# Designing a minibinder against the RelE toxin

The starting design is a 78-residue helical minibinder that lays its third and fourth helices against the addiction module toxin RelE from Rhodobacterales. All structures and binding effects here are computed, not measured.

Target sequence: MELLMQIEGYTPLGERHETDELHMWVSQGLVDFLKAERLGANRKHVDKVVLTLGNLRRNGFRDLSNSTLFVPEGRFPAGRPGMADMAVYAAKSYQLRVYGGIVRIRGQSVFLCPEGTVKKQNKADQAQLKRVAKILGEYHER

Starting binder: MSERVKEFIEFLKTNADDKEAIAEKAKEYSKEEALEALKQVFDEGMDFIFKHASAEDMEKGFDLLENITEGIEEALKQ

The two are predicted to dock like this:
Amino acid sequence: MELLMQIEGYTPLGERHETDELHMWVSQGLVDFLKAERLGANRKHVDKVVLTLGNLRRNGFRDLSNSTLFVPEGRFPAGRPGMADMAVYAAKSYQLRVYGGIVRIRGQSVFLCPEGTVKKQNKADQAQLKRVAKILGEYHER
Amino acid sequence: MSERVKEFIEFLKTNADDKEAIAEKAKEYSKEEALEALKQVFDEGMDFIFKHASAEDMEKGFDLLENITEGIEEALKQ
Repeated sequence: MELLMQIEGYTPLGERHETDELHMWVSQGLVDFLKAERLGANRKHVDKVVLTLGNLRRNGFRDLSNSTLFVPEGRFPAGRPGMADMAVYAAKSYQLRVYGGIVRIRGQSVFLCPEGTVKKQNKADQAQLKRVAKILGEYHER
Repeated sequence: MSERVKEFIEFLKTNADDKEAIAEKAKEYSKEEALEALKQVFDEGMDFIFKHASAEDMEKGFDLLENITEGIEEALKQ
């Protein structure tokens, strides 16, 4: 089944097969961030994070529930009246994080990834997580 | 970018699975030329992976980029 979908500022992550559980879309800013990080010390960590995202697209959450490479970061306000909080997840390797979450777009489950970061402190950046949740809420269809 | 670097980029794309051939060929280039080629191959390879790779092909794609990196790094040790 082919989804006729365009999400401004986002691109599909790779080529989706019809047997994949999810659609996976990444922002252009995230693509640029990962390319930059792959030029340096995070080279192998970028590869691990992208492969985790590919696995998530293929298998959904079922193979990742016990993984240290993919973790829930919490639920945060969607920023829209009447909408439930958005769950934010991280695909991670060492200090590298890619944040995203599930949204419904035209009846399809899409894992949307707005941002990534290199975690320089012990605690996840709560402002960033809240920002990601608001972005997810902007795209999520009720 | 020079024609020499363009030729090296095409060699890298054609021989991405052969780390030893890459290491030997890289000796024909300056450090600056090799690093310029590597940066361009990474940019193009990442774009290809992000746009076209299936989940299975992503791992293969990253493995090829790693072979290129390792071949060039081996040549630069000398």

Binder F50 rests among target L13, V31, L34 and V50, while binder F62 lies against target D47, V50 and L51. Around these largely nonpolar contacts, binder D43 and D47 pair with target K35, and binder E66 and E73 with target R43. Every swap is made in the binder, on the current lead, meaning the best design so far.

## Mutant 1

Q: Do A55E and T69Y together make a better or a worse predicted binder?

A: A better one. On helix 4, E55 keeps alanine's contact with target G54, adds N55 and forms a salt bridge with R58. Y69 lies against target R43, which threonine only grazes. Either could help, and both are carried forward.

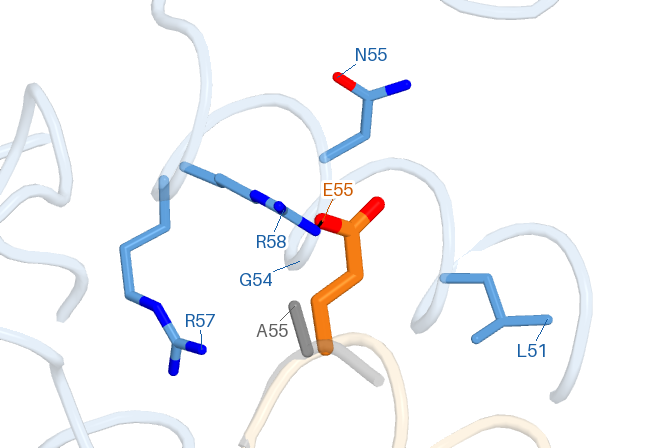
A55E near target G54, N55 and R58, with the old side chain gray, the new orange and target residues blue. Each close-up shows one of several predicted models, with close polar atoms joined by dashes; some don't hold up in repeat predictions, and the text doesn't count them.

## Mutant 2

Q: Is predicted binding impaired by H52L?

A: No, it is enhanced. Like histidine, this loop leucine only brushes target G14 and E15, now with R57 too, so its own contacts don't explain the gain. Nearby, binder A53 trades a backbone hydrogen bond with target E15 for one with R57, suggesting that the loop settles differently. L52 joins the lead.

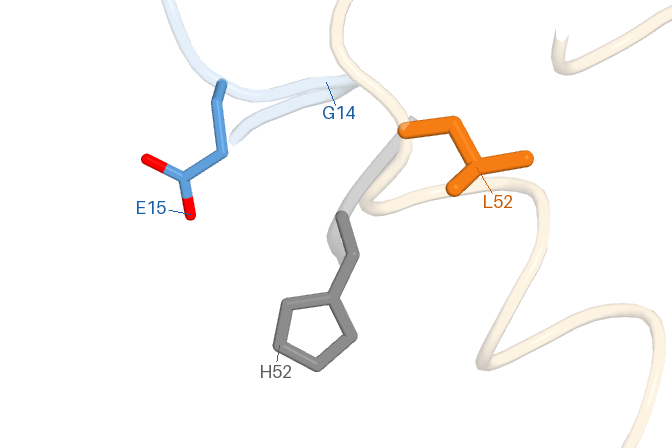
H52L beside target G14 and E15.

## Mutant 3

Q: Is the F50Y mutant predicted to bind more strongly or more weakly than the current lead?

A: Far more weakly. On helix 3, tyrosine keeps the backbone bond to target G14 and touches L13, V31 and V50, but loses L34. Binder F62 and E66 also lose target R38. The added hydroxyl probably suits this snug, greasy pocket poorly.

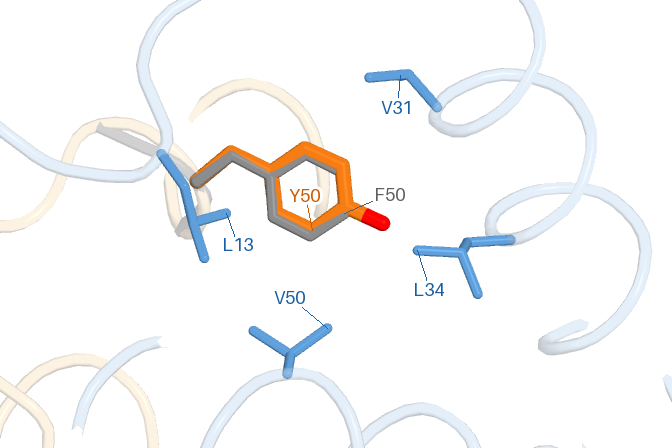
F50Y among target L13, V31, L34 and V50.

## Mutant 4

Q: Which way does predicted affinity move with F50W, K51Q and L65K?

A: Sharply downward. The mutant cannot be placed reliably on the target, so its contacts are unknown. Tryptophan may crowd F50's pocket, and lysine puts positive charge where leucine meets target R38. Binder K51 has little contact to lose.

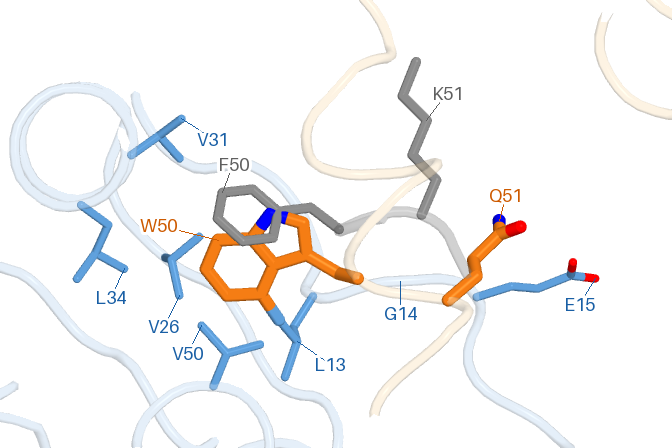
F50W and K51Q near target L13, G14, E15 and V31.

## Mutant 5

Q: With K39Y and F50E, is the binder expected to hold more tightly or more loosely?

A: Much more loosely. Again no trustworthy pose emerges. Burying glutamate in F50's nonpolar pocket is probably costly, though replacing binder K39, which touches target L39, may contribute.

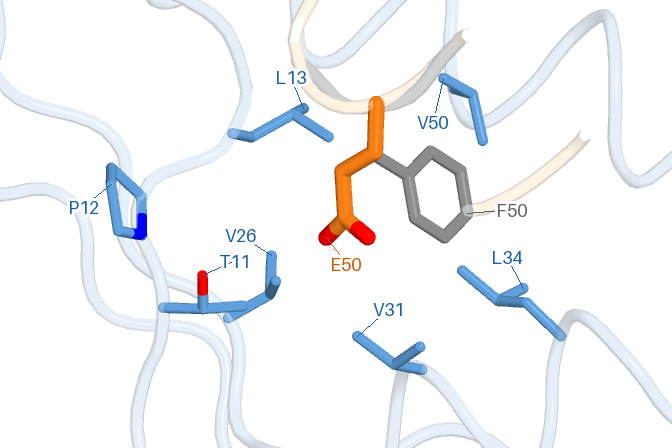
F50E, laid onto the earlier design's pose, near target L13, V31, L34 and V50.

## Mutant 6

Q: True or false: the D43S mutant and the current lead have about equal predicted affinity?

A: True. On helix 3, serine replaces the salt bridge to target K35 with a hydrogen bond, which apparently suffices, perhaps because binder D47 still supplies a negative charge. The lead keeps D43.

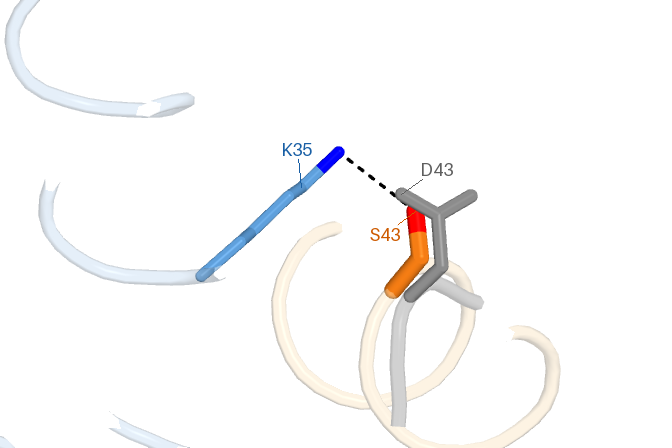
D43S beside target K35.

## Mutant 7

Q: Does Y69S make a better or a worse predicted binder?

A: A worse one. Serine hydrogen-bonds to target R43 but gives up the ring's packing. Binder E73 gains a salt bridge to that arginine, while binder E66 loses its bridge to target R38. A broad aromatic face seems to suit R43 better than a small polar group.

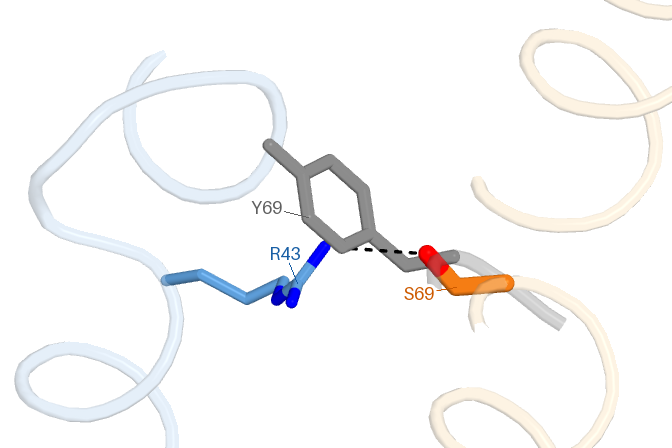
Y69S beside target R43.

## Mutant 8

Q: Do E55A, L65D and E66D impair predicted binding?

A: Yes, severely. A55 loses the bonds to target N55 and R58. D65 gains a salt bridge to target R38, while D66 trades R38 for K44, keeps R43 and sits near the like-charged target D47. New charge pairs evidently don't guarantee improvement, though no single swap can be blamed.

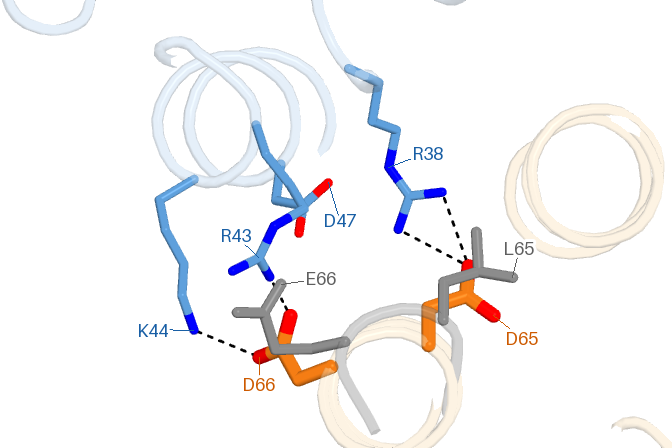
L65D and E66D near target R38, R43, K44 and D47.

## Mutant 9

Q: Is the F42I, D47Y, F50W mutant a stronger or a weaker predicted binder?

A: A much weaker one. I42 touches target R38 as well as L39, but Y47 abandons the salt bridge to target K35. W50 stays in the pocket yet loses target V50. An oversized ring and a lost charge pair are both plausible causes.

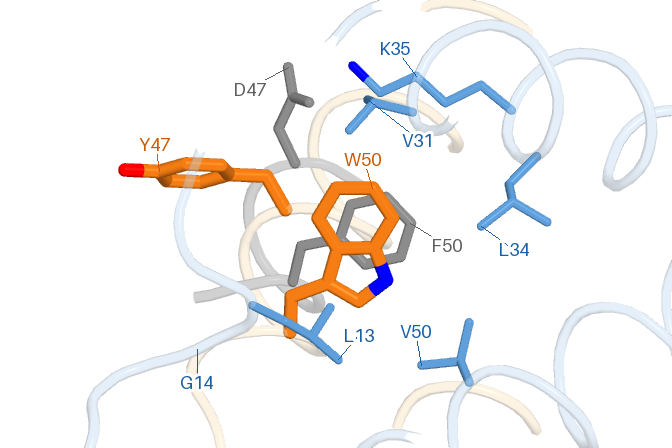
F50W and D47Y near target L13, V31, L34, K35 and V50.

## Mutant 10

Q: Where do M46Y, K51R and L65D take predicted affinity?

A: Far downward. No dependable pose is found. Flexible M46 fits against target L34, K35 and R38, where a rigid ring might not. L65D again removes a nonpolar contact with target R38, and K51R alters a marginal one. Their effects cannot be separated.

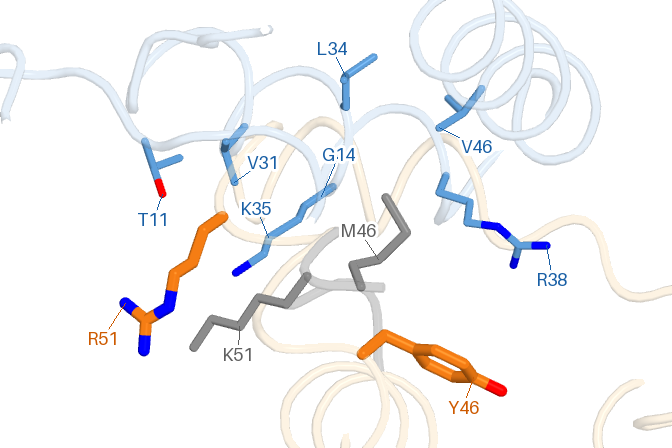
M46Y and K51R, laid onto the earlier design's pose, near target G14, L34, K35 and R38.

## Mutant 11

Q: Do F50R and E59R tighten or loosen modelled binding?

A: They loosen it greatly. R50 hydrogen-bonds to the backbone of target P12 and G14 but loses all of phenylalanine's packing. R59 only skims target L51, which glutamate lies against. The vacated pocket is the likelier cause.

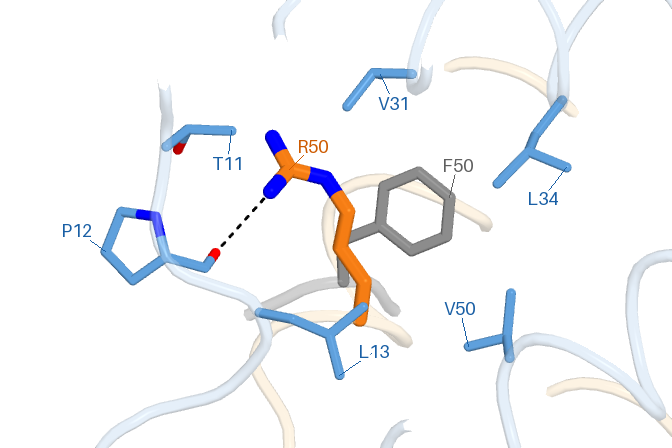
F50R near target P12, L13, V31, L34 and V50.

## Mutant 12

Q: True or false: F42V, A53S and E66D leave predicted binding about equal?

A: False; it improves. V42 touches target R38 as well as L39. In the loop, S53 adds contact with target E15 and H17 and a backbone hydrogen bond to R58. D66 pairs with target K44 as well as R38 and R43, which may offset its closeness to target D47. The credit cannot be divided, and all three swaps enter the lead.

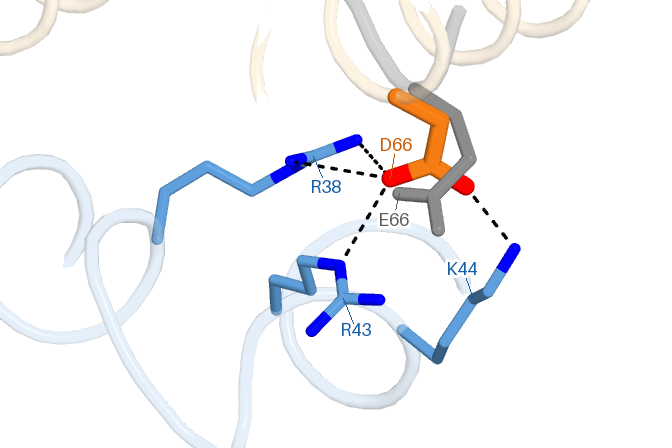
E66D among target R38, R43 and K44.

## Mutant 13

Q: Do D43S and F48E make the predicted binder better or worse?

A: Neither; it stays comparable. S43 again hydrogen-bonds to target K35, and binder position 48 makes no lasting target contact with either side chain. Neither swap is kept.

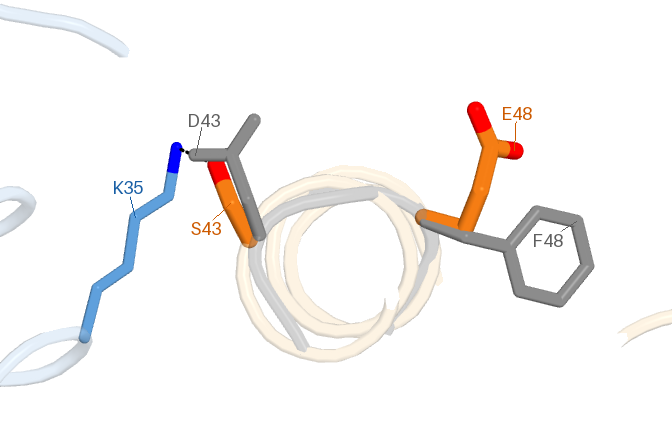
D43S and F48E, with target K35.

## Mutant 14

Q: Is predicted binding impaired by F62A and D66L?

A: Yes, greatly. A62 loses the ring's contact with target V50. L66 touches target R43 and K44 but cannot form aspartate's salt bridges. Relieving the repulsion from target D47 apparently does not make up for the lost packing and charge pairing.

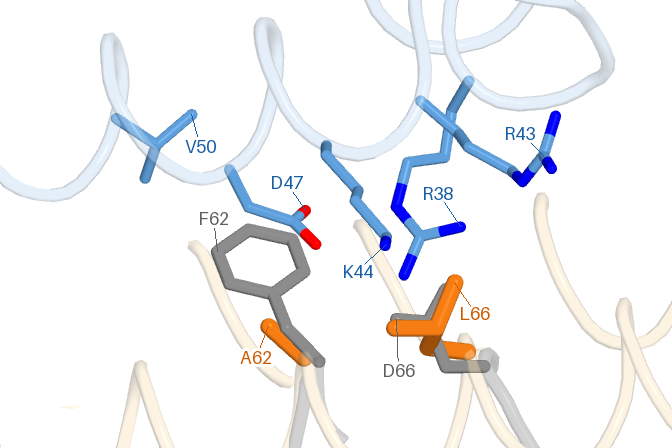
F62A and D66L near target R38, R43, K44, D47 and V50.

## Mutant 15

Q: On the current lead, does D43S alone give a stronger or a weaker predicted binder?

A: Neither; it is about equivalent. A hydrogen bond to target K35 once more stands in for the salt bridge, suggesting that this position needs no charge. D43 stays.

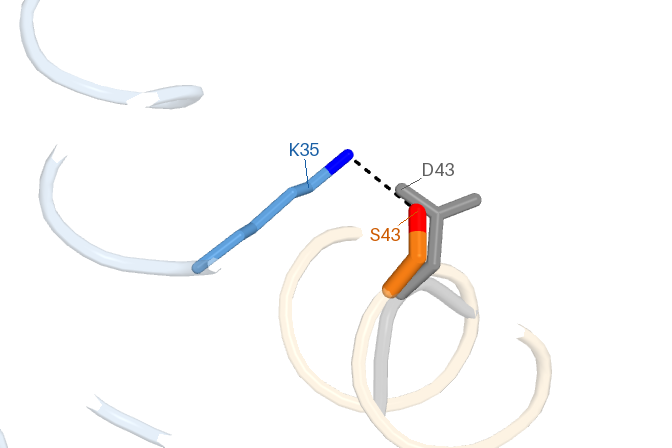
D43S next to target K35.

## Mutant 16

Q: Which way does predicted affinity move with I22V?

A: It stays about level. This helix 2 position has no persistent contact with the target, so trimming a methyl group probably leaves the interface undisturbed. The lead is unchanged.

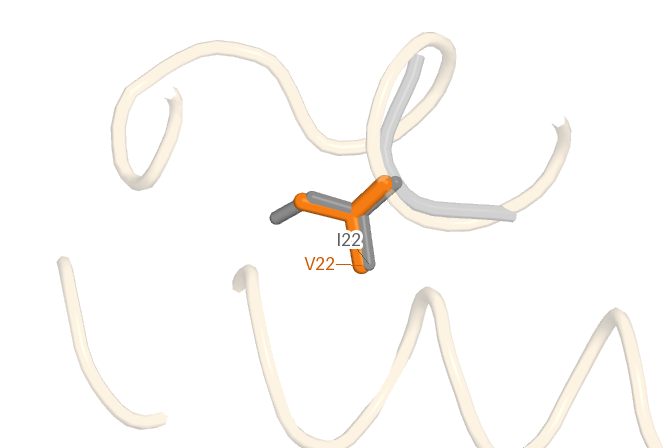
I22V, with no target residue close enough to draw.

## Mutant 17

Q: Is the D43L, M58Q, E70Q mutant expected to bind more tightly or more loosely?

A: Far more loosely. L43 touches target K35 and L39 but offers the lysine no polar partner. Q58 gives up methionine's packing against target L51, and Q70 loses a salt bridge to target R43. Any of these could matter.

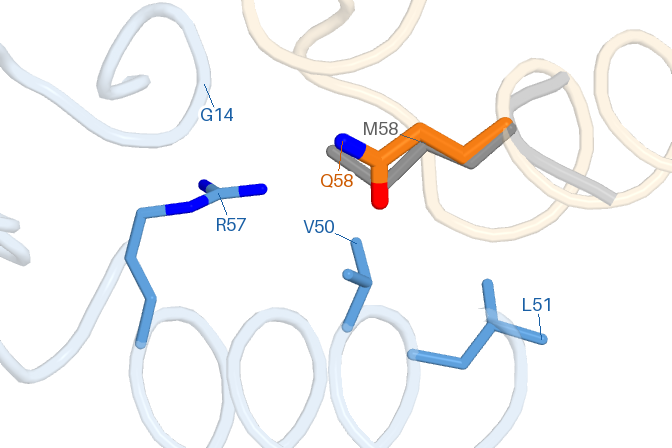
M58Q near target V50 and L51.

## Mutant 18

Q: True or false: E55K, E59T and G61V leave predicted binding about equal?

A: True. K55 loses the bonds to target N55 and R58, T59 only grazes target L51, and V61 makes no stable target contact. Binder S53 gains a hydrogen bond to target E15 and binder F62 reaches target L51, perhaps compensating. The swaps are not kept.

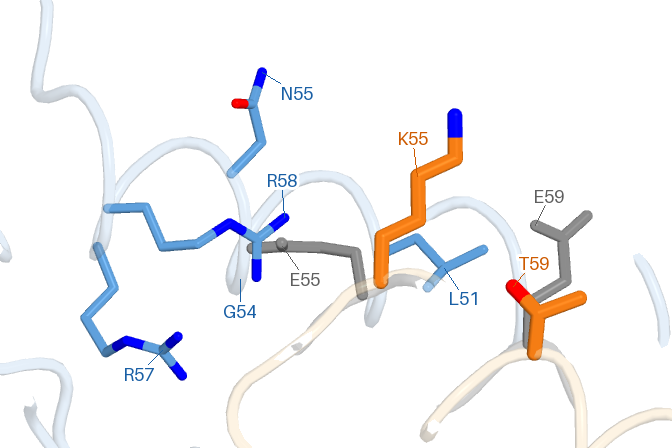
E55K and E59T near target L51, N55 and R58.

## What this target wants

The best design is mutant 12, which carries F42V, H52L, A53S, A55E, E66D and Y69 in place of T69, and is predicted to bind far better than the start.

Final binder: MSERVKEFIEFLKTNADDKEAIAEKAKEYSKEEALEALKQVVDEGMDFIFKLSSEEDMEKGFDLLDNIYEGIEEALKQ

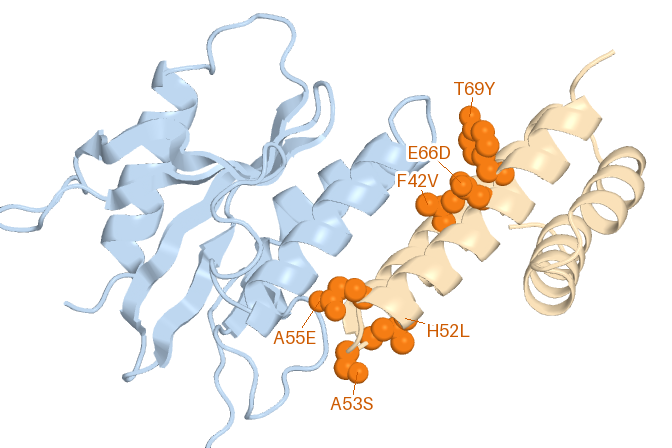
The final complex, with the target pale blue, the binder pale orange and side chains that differ from the start as orange spheres.

Above all, the predictions favor phenylalanine at binder position 50, against target L13, V31 and V50. Every mutant replacing it with something larger, more polar or charged fares far worse, although only tyrosine is tested alone. Evidence from combined swaps also favors nonpolar M46, M58, F62 and L65 in the binder.

Facing target R38, R43 and K44, the predictions favor an aromatic ring at binder position 69 and acidic residues at 66 and probably 70. Opposite target K35, they support keeping binder D47, with aspartate or serine at 43. Binder L52 helps for unclear reasons, V42 and S53 succeed as part of a group, and E55's salt bridge appears dispensable.

The main thing to avoid is trading close nonpolar or aromatic packing for a new hydrogen bond or salt bridge, which repeatedly accompanies weaker predicted binding.